# Recognition of phage phiLf G5P by an antibody Fv

The surface covered by the binder in this study consisted of several β-strands and their adjoining loops, with a mixture of nonpolar, polar and charged side chains. It belongs to the target, the DNA-binding protein G5P of Xanthomonas phage phiLf. All structures and binding outcomes described here were predicted by computation, and none was measured.

Target sequence: MKVQIMSSAVAVRSFPAREGKPATHFREQTAAVLREGDFPLPFTIGLDEDQPPYGEGFYIIDPKSLQNNKFGGLEFGRRIRLIPDLTAKLQQQPAKVG

Starting antibody Fv: VH: QVQLQESGPGLVKPSETLSLTCTVSGFSVTSYNLHWVRQAPGKGLEWLGVISKNGIPAYNTPFTSRLTISVDTSKNQFSLKLSSVTAADTAVYYCARQDGAAFAHWGQGTLVTVSS VL: EIVLTQSPDFQSVTPKEKVTITCRASQSVDDKLHWYQQKPDQSPKLLIKHISTLESGIPSRFSGSGSGTDFTLTINSLEAEDAATYYCQQTFIPRATFGQGTKLEIK

Here is the predicted structure of the unmutated complex.
Amino acid sequence: MKVQIMSSAVAVRSFPAREGKPATHFREQTAAVLREGDFPLPFTIGLDEDQPPYGEGFYIIDPKSLQNNKFGGLEFGRRIRLIPDLTAKLQQQPAKVG
Amino acid sequence: QVQLQESGPGLVKPSETLSLTCTVSGFSVTSYNLHWVRQAPGKGLEWLGVISKNGIPAYNTPFTSRLTISVDTSKNQFSLKLSSVTAADTAVYYCARQDGAAFAHWGQGTLVTVSS
Amino acid sequence: EIVLTQSPDFQSVTPKEKVTITCRASQSVDDKLHWYQQKPDQSPKLLIKHISTLESGIPSRFSGSGSGTDFTLTINSLEAEDAATYYCQQTFIPRATFGQGTKLEIK
Repeated sequence: MKVQIMSSAVAVRSFPAREGKPATHFREQTAAVLREGDFPLPFTIGLDEDQPPYGEGFYIIDPKSLQNNKFGGLEFGRRIRLIPDLTAKLQQQPAKVG
Repeated sequence: QVQLQESGPGLVKPSETLSLTCTVSGFSVTSYNLHWVRQAPGKGLEWLGVISKNGIPAYNTPFTSRLTISVDTSKNQFSLKLSSVTAADTAVYYCARQDGAAFAHWGQGTLVTVSS
Repeated sequence: EIVLTQSPDFQSVTPKEKVTITCRASQSVDDKLHWYQQKPDQSPKLLIKHISTLESGIPSRFSGSGSGTDFTLTINSLEAEDAATYYCQQTFIPRATFGQGTKLEIK
């Protein structure tokens, strides 16, 4: 499942401190899933607190992002992880003049 | 029956924020992915961004820091805000509805001129 | 970025002749290649989606073909009303791009 990160920009969503809980901050990047027969699907990908942002480029979803649900089906775990799609970068080489 | 119509000021001063609204009818903004496209005078078409039916935006790379696309479900509208405009942002702005991977329905377009 | 290069930029044509416009992509775009017509002071109009699928209400004289990086829009018998600018578009990646346009005029 191929994903594009269009910008390395990180958005921070902040929630104020509450009784017994510190303020929380969520770090996110905008991504899109590349799909057959349809326009790419935009989604937000969450970053762990110490995770560096993904650079612009093409990725695949790391299979380790999947886990079983209670019914034996597949679901994504707490974080979707991306690994670089080296085949996509090779396909994007500039066209030759001509 | 499907209609999209852009509205907003036709003149914006440099450094200010360009703000446009697309009012749709014949469908709900929550049922389709919706796009903004612009065309500078005498130039080609430039995709600006999309907002998904679930309210998730994605922006063309040069505009990531200046562009916000949002939806108002109660008014069946979606909007564009482009900050810190220059003369290079003078264009006809179109809203469009995605049908599969193509843009089958377009608004009439609205000219926005950036000038002192 | 995926660059779409159209050819020719401009063509003056006689009614009833066959017109061919090409679009070359800088990388493969699978089947995410679409064609639009734009008349002066009008919004773009979708003609063909997914290389060769004719949009509803579009005359059958329009057709599309190609694969990979090389695509063609054909008008088999040009009508006077077909004078317009034509754009190809890819939507393979989120940063959708359009060709620079091909302007057709009637002699």

Binder residues are marked heavy or light and numbered sequentially along each chain; residues without a chain name belong to the target. Each trial was made from, and compared with, the best design up to that point, called the parent.

## Trial 1: heavy P57R/Q98T and light P94V

The substitutions replaced heavy P57 in CDR-H2, heavy Q98 in CDR-H3 and light P94 in CDR-L3. Their original contacts were unknown, because the starting design could not be placed reliably on the target. Together, the changes greatly increased predicted affinity, and the variant became the parent.

Light V94 packed against target M6 and P40, and its backbone hydrogen-bonded to Q4. Heavy R57 only grazed T30, as heavy T98 did F39. Proline lacks an amide hydrogen and restricts the backbone, so its removal from light 94 may have enabled the bond, although no substitution was isolated.

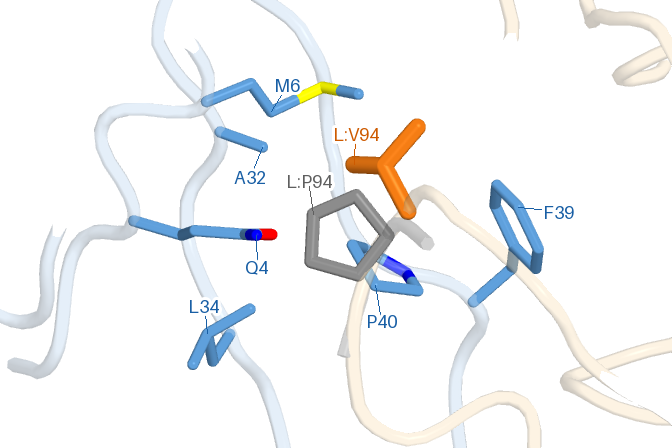
Light P94V is shown with the old side chain gray, the new one orange, and target Q4, M6, A32, L34, F39 and P40 blue. Throughout, dashed lines are the polar contacts of just the one model drawn; the text goes by what most predictions agree on, which may be fewer bonds.

## Trial 2: heavy I56V and light F92H

Heavy I56 in CDR-H2 rested on target P42 and F43, while light F92 in CDR-L3 brushed L34, P40 and F58. When introduced together, the substitutions had little effect on predicted binding and were not kept. The shorter valine reached the same partners, and histidine stayed near L34 and P40, suggesting that both could fill the old roles.

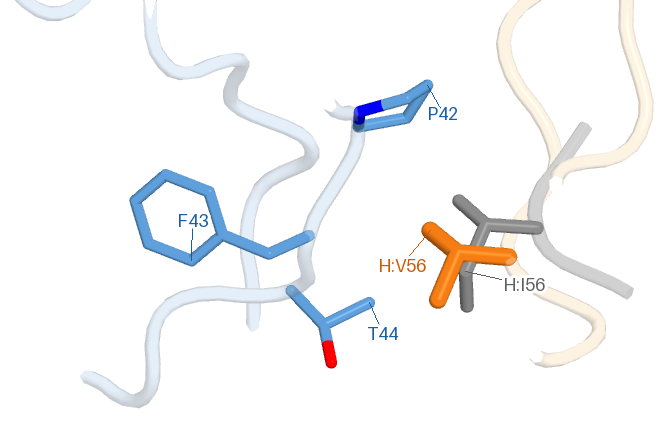
Heavy I56V is shown beside target P42, F43 and T44.

## Trial 3: light F92G

Glycine removed the light F92 ring that skirted target L34, P40 and F58. The computed outcome was a slight loss, and the parent stood. Light K32 lost its contact with G37 and its hydrogen bond to the D38 backbone, and heavy I56 left F43. Since the ring had touched so little, the cost may have come from glycine loosening CDR-L3.

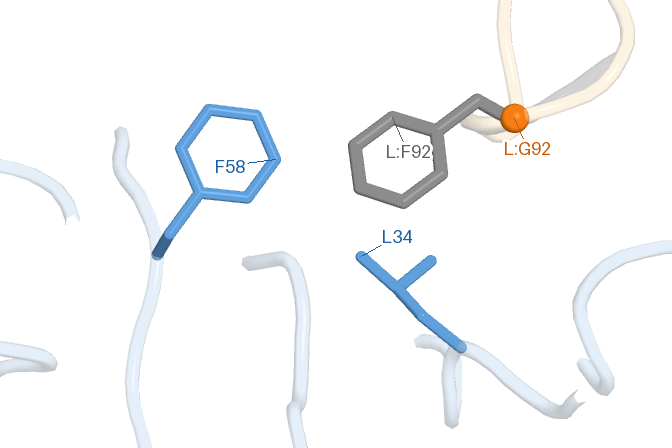
Light F92G is shown with target L34 and F58.

## Trial 4: heavy T30S

Heavy T30 in CDR-H1 had no persistent target contact. With serine there, predicted affinity showed no real departure from the parent, which was retained. Serine also stayed clear of the target, so the missing methyl group probably mattered little. A new backbone hydrogen bond between heavy A101 and target G37 brought no evident benefit.

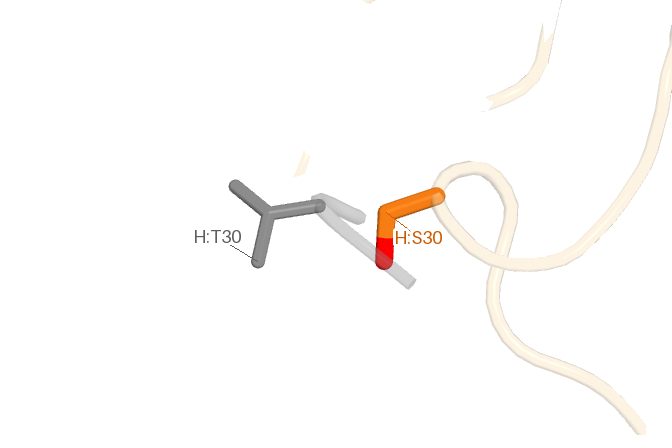
Heavy T30S is shown with no target residue close enough to draw.

## Trial 5: light I93T

Light I93 in CDR-L3 lay against target Q4 and F58. Modelled binding was preserved with threonine, and the parent was unchanged. Threonine kept both contacts, perhaps because it shares the β-branched shape of isoleucine despite being smaller and more polar.

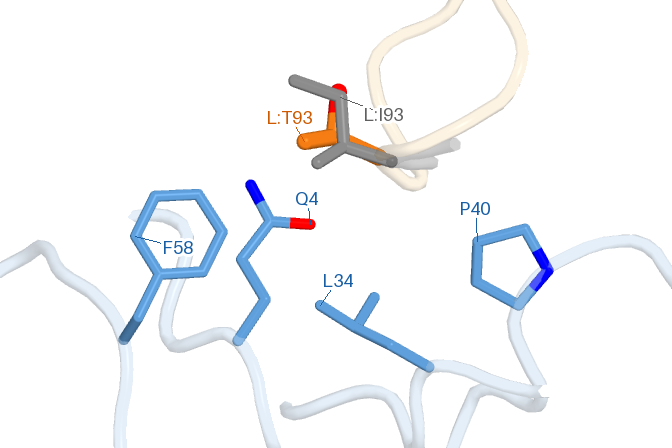
Light I93T is shown with target Q4, L34, P40 and F58.

## Trial 6: light D31T

This substitution removed a negative charge from CDR-L1, where light D31 made no lasting target contact. It did not appreciably alter predicted affinity and was set aside. Threonine found no partner either. Although the acidic target E36 lay nearby, any repulsion from the aspartate was apparently unimportant.

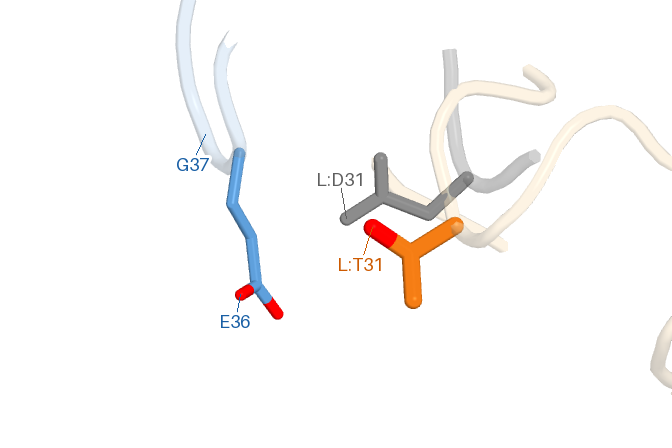
Light D31T is shown near target E36 and G37.

## Trial 7: light I93T/V94L

Light I93 contacted target Q4 and F58, while light V94 contacted M6 and P40 and bonded to Q4 through its backbone. The paired substitutions had essentially no effect on computed binding and were not adopted. Leucine kept the valine's interactions and added A32 and F39, but threonine touched only F58. A small gain at one position may have offset a small loss at the other.

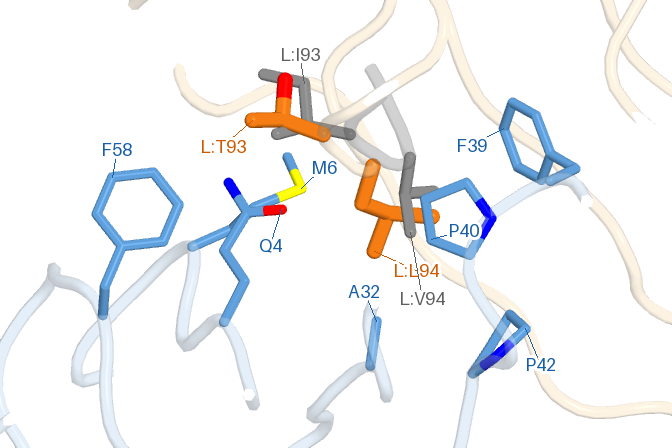
Light I93T/V94L is shown with target Q4, M6, A32, F39, P40, P42 and F58.

## Trial 8: light Q27V

Light Q27 in CDR-L1 made only glancing contact with target F58. Against the parent, the predicted outcome for valine was a wash, and glutamine stayed. Valine and light I2 both met target L90, while light K32 stopped packing against D38. Extra nonpolar contact at this margin seemed to offer no net advantage.

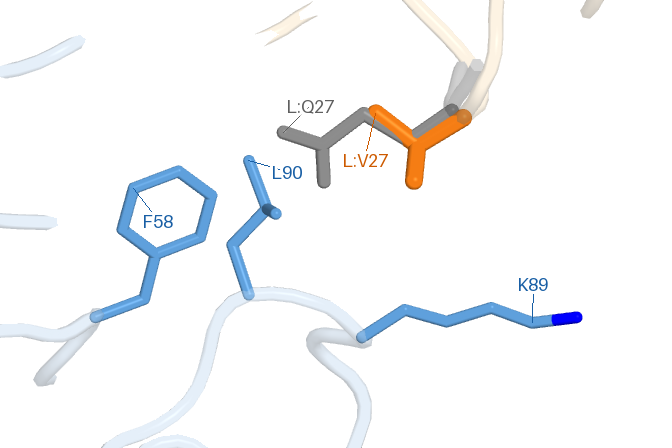
Light Q27V is shown with target F58, K89 and L90.

## Trial 9: heavy A101N and light I93R

Heavy A101 in CDR-H3 sat against target D38, and light I93 against Q4 and F58. Predicted affinity declined from the parent's, and the pair was rejected. The binder adopted a different pose, with asparagine just reaching target D50 and arginine lacking a stable partner. Larger, more polar side chains may have fitted the original site poorly, but either could have been responsible.

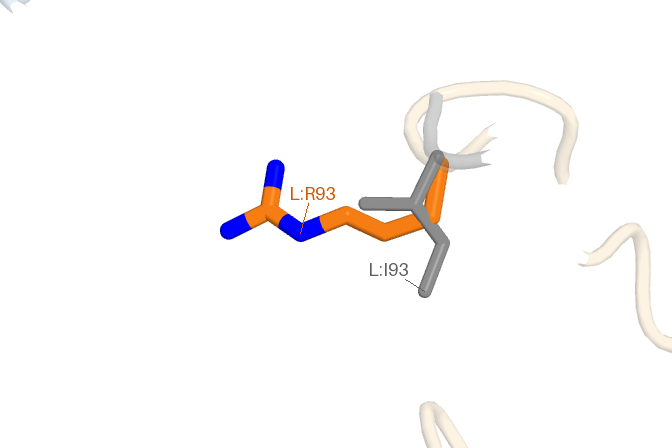
Light I93R is shown with the parent overlaid on the variant's pose and no target residue close enough to draw.

## Trial 10: light V94L

Light V94, which touched target M6 and P40 and hydrogen-bonded to Q4, was now changed alone. Predicted binding was slightly improved, and this variant became the parent.

Leucine preserved those interactions and extended to A32 and F39. Heavy W47 also gained contact with F39, and heavy A58 with P42. The longer side chain probably filled this nonpolar patch more completely, a modest benefit that had not been apparent alongside light I93T.

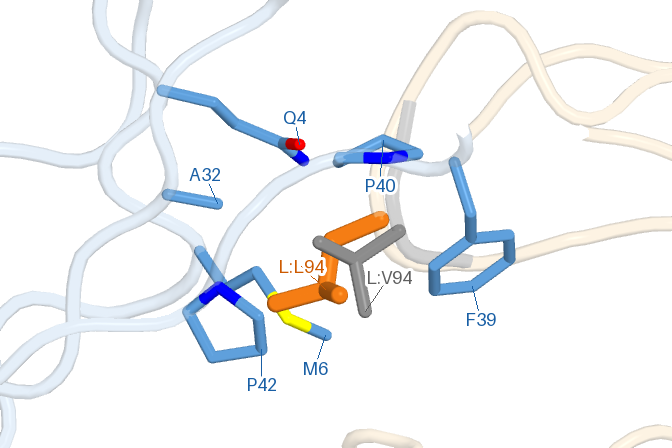
Light V94L is shown among target Q4, M6, A32, F39, P40 and P42.

## Trial 11: heavy I56R/A58Y

In CDR-H2, heavy I56 covered target P42 and F43, and heavy A58 touched P42. The two changes left expected affinity about level and were not kept. Arginine retained P42 and exchanged the F43 contact for a hydrogen bond to T44, while tyrosine lay against M6 and T30. This edge apparently had room for larger residues, with new interactions roughly replacing the old.

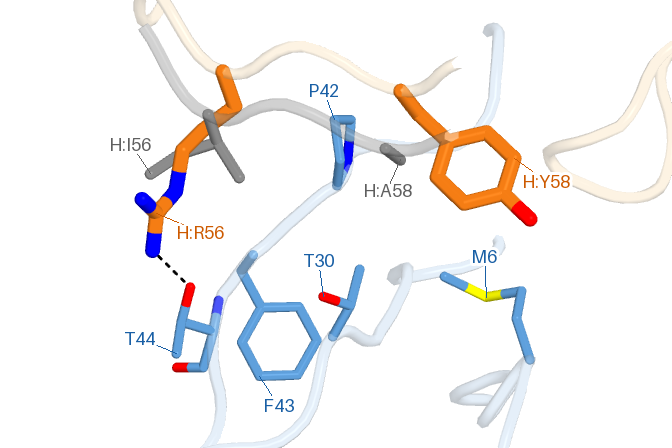
Heavy I56R/A58Y is shown with target M6, T30, P42, F43 and T44.

## Trial 12: heavy V50M/A101L and light L94A

Heavy V50 contacted target F39, and heavy A101 contacted D38. Light L94 spanned M6, A32, F39 and P40 and bonded to Q4. Introduced together, the substitutions severely impaired predicted binding and were discarded. No reliable pose remained. Enlarging two interface residues while shortening a third could have created both crowding and a cavity around F39, though their effects could not be separated.

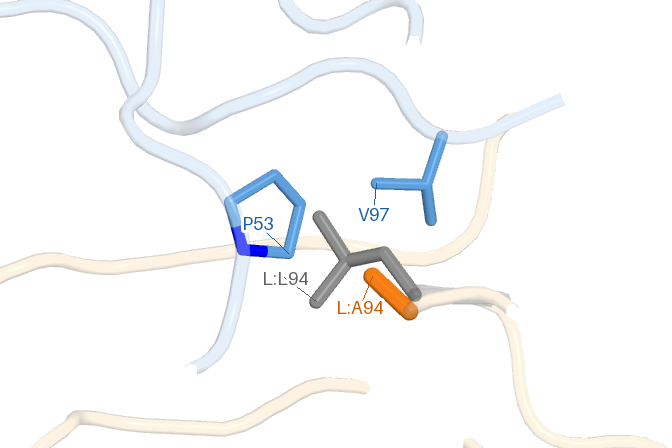
Light L94A is shown with target P53 and V97, the parent overlaid on the variant's pose.

## Trial 13: heavy H35Y and light T91W/L94V

Heavy H35 in CDR-H1 and light T91 and L94 in CDR-L3 all converged on target F39. The computed outcome was a large loss, and the parent stood. The variant could not be positioned with confidence. Valine had already been tolerated at light 94, so the likelier cause was tyrosine, tryptophan or both taking space needed by the F39 ring.

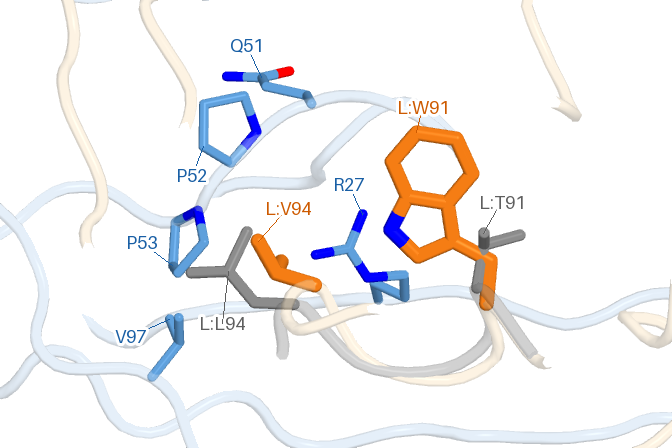
Light T91W/L94V is shown with target R27, Q51, P52, P53 and V97, the parent overlaid on the variant's pose.

## Trial 14: light Q27L/T91V

Light Q27 grazed target F58, and light T91 pressed against F39. Predicted affinity fell below the parent's, and neither substitution was kept. Leucine brushed target Q91 and valine still met F39, but light K32 lost its bond to the D38 backbone and light H50 left G37. Valine is close to threonine in size, so the missing hydroxyl may have mattered, although a contribution from light Q27L could not be excluded.

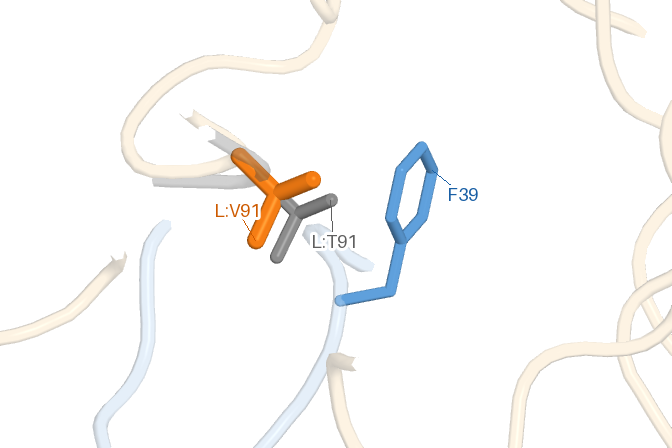
Light T91V is shown beside target F39.

## Trial 15: light F92V

In this parent, light F92 only skimmed target L34 and P40. Modelled binding was preserved with valine, which was not carried forward. It made the same marginal contacts, suggesting that the aromatic ring was dispensable. Light H50 again left G37, so that loss alone was unlikely to explain the preceding trial.

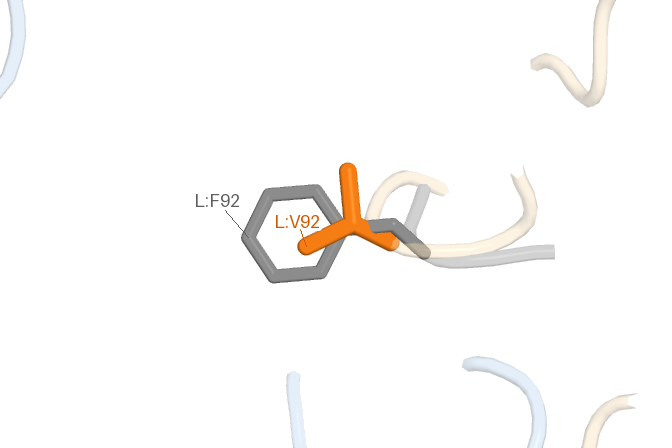
Light F92V is shown with no target residue close enough to draw.

## Trial 16: light K32H/T91W

Light K32 in CDR-L1 hydrogen-bonded to the backbones of target R35 and D38 and lay against G37, while light T91 touched F39. The changes sharply decreased predicted affinity and were rejected. No dependable pose emerged. Histidine probably could not match lysine's reach toward the backbone carbonyls, and tryptophan may again have crowded F39, but neither was tested alone.

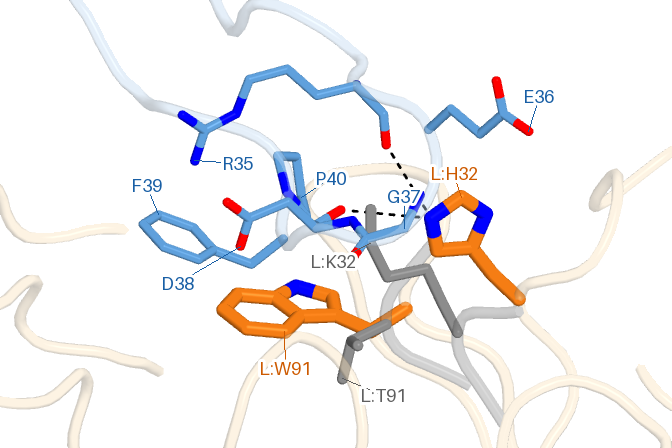
Light K32H/T91W is shown with target R35, E36, G37, D38, F39 and P40.

## Trial 17: light T91L/L94Q

Light T91 and L94 both bordered target F39, with the leucine also engaging Q4, M6, A32 and P40. Their joint replacement impaired computed binding, and the parent remained. The binder shifted to another pose, placing light L91 against target D50 and light Q94 against V10, P53 and V97. Added bulk beside F39, a polar amide on the nonpolar patch, or both may have disfavored the original arrangement.

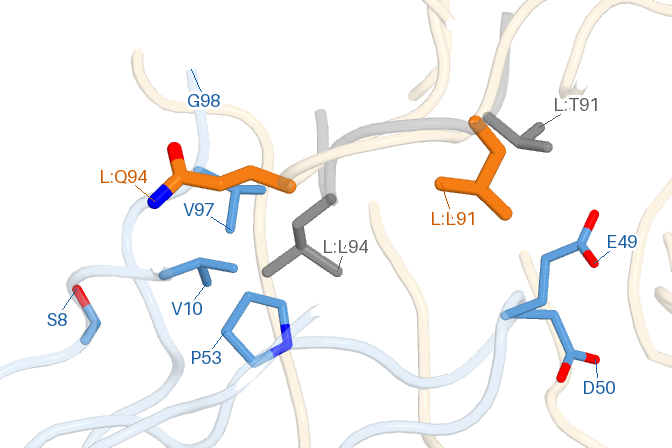
Light T91L/L94Q is shown with target residues including V10, D50, P53 and V97, the parent overlaid on the variant's pose.

## Trial 18: heavy I56V

Heavy I56, resting on target P42 and F43, was shortened with no accompanying change. The predicted outcome was a slight gain, and the variant became the parent. Valine kept both partners, while heavy A58 lost touch with P42. These contacts did not explain the gain, which had not appeared when the substitution accompanied light F92H in an earlier parent.

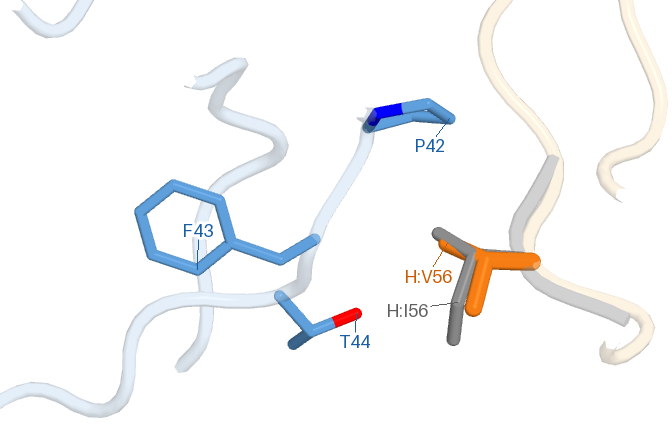
Heavy I56V is shown with target P42, F43 and T44.

## Trial 19: light F92H/R95P

Both CDR-L3 residues made only faint contacts, light F92 with target L34 and P40, and light R95 with Q4 and M6. Predicted affinity showed a slight improvement over the parent, and both substitutions were kept.

Histidine remained marginal, whereas proline settled against M6. Light A96 gained contact with F39, and heavy A58 regained P42 as heavy S52 lost it. Proline may have steadied the loop while offering a nonpolar surface to methionine, but its contribution was not isolated.

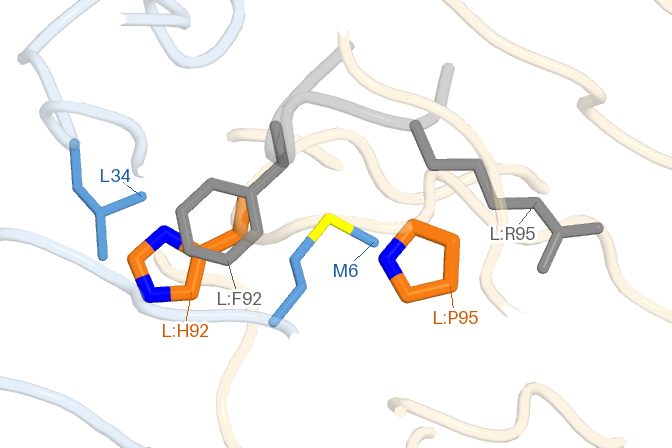
Light F92H/R95P is shown with target M6 and L34.

## The resulting design

The best design overall carried heavy I56V/P57R/Q98T and light F92H/P94L/R95P. Its predicted binding was far better than that of the starting Fv, although the interface was modelled with only moderate confidence.

Final sequence: VH: QVQLQESGPGLVKPSETLSLTCTVSGFSVTSYNLHWVRQAPGKGLEWLGVISKNGVRAYNTPFTSRLTISVDTSKNQFSLKLSSVTAADTAVYYCARTDGAAFAHWGQGTLVTVSS VL: EIVLTQSPDFQSVTPKEKVTITCRASQSVDDKLHWYQQKPDQSPKLLIKHISTLESGIPSRFSGSGSGTDFTLTINSLEAEDAATYYCQQTHILPATFGQGTKLEIK

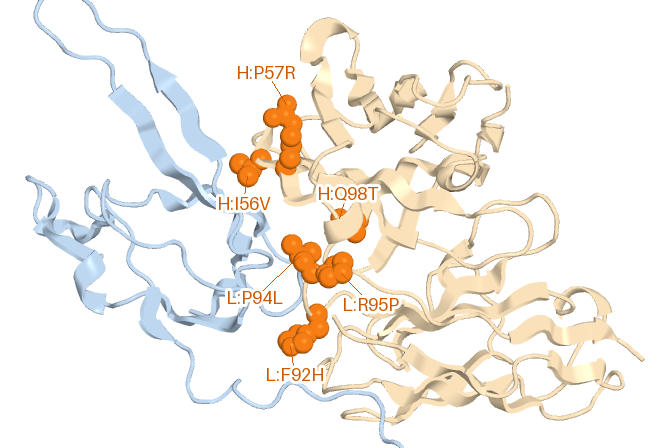
The whole final complex is shown with the target pale blue, the binder pale orange, and side chains that differ from the start as orange spheres.

## What G5P asked of a binder

The predictions favored a pocket for target F39 built from both chains: heavy H35, W47, V50 and F103, and light T91, L94 and A96. Polar interactions held the same target loop by its backbone, with heavy G100 bonding to F39 and the long side chain of light K32 reaching R35. The small heavy A101 lay against D38.

Around this pocket, the predictions favored nonpolar side chains of moderate size. Leucine was slightly preferred to valine at light 94, covering M6 and P40 while its backbone bonded to Q4. Valine suited heavy 56 over P42 and F43, isoleucine or threonine served at light 93 against F58, and proline fitted at light 95 against M6. Light 92 accepted several side chains, though glycine carried a small cost. Single changes at heavy 30, light 27 and light 31 made little difference.

The predictions argued most strongly against combinations that put larger residues around F39, at heavy 35, heavy 50 or light 91. Every variant that replaced light T91, light K32 or heavy A101 fared worse, as did those with arginine at light 93 or with alanine or glutamine at light 94. Because these substitutions always came with others, the evidence favored preserving the pocket and its rim as a whole, without establishing the cost of any one change.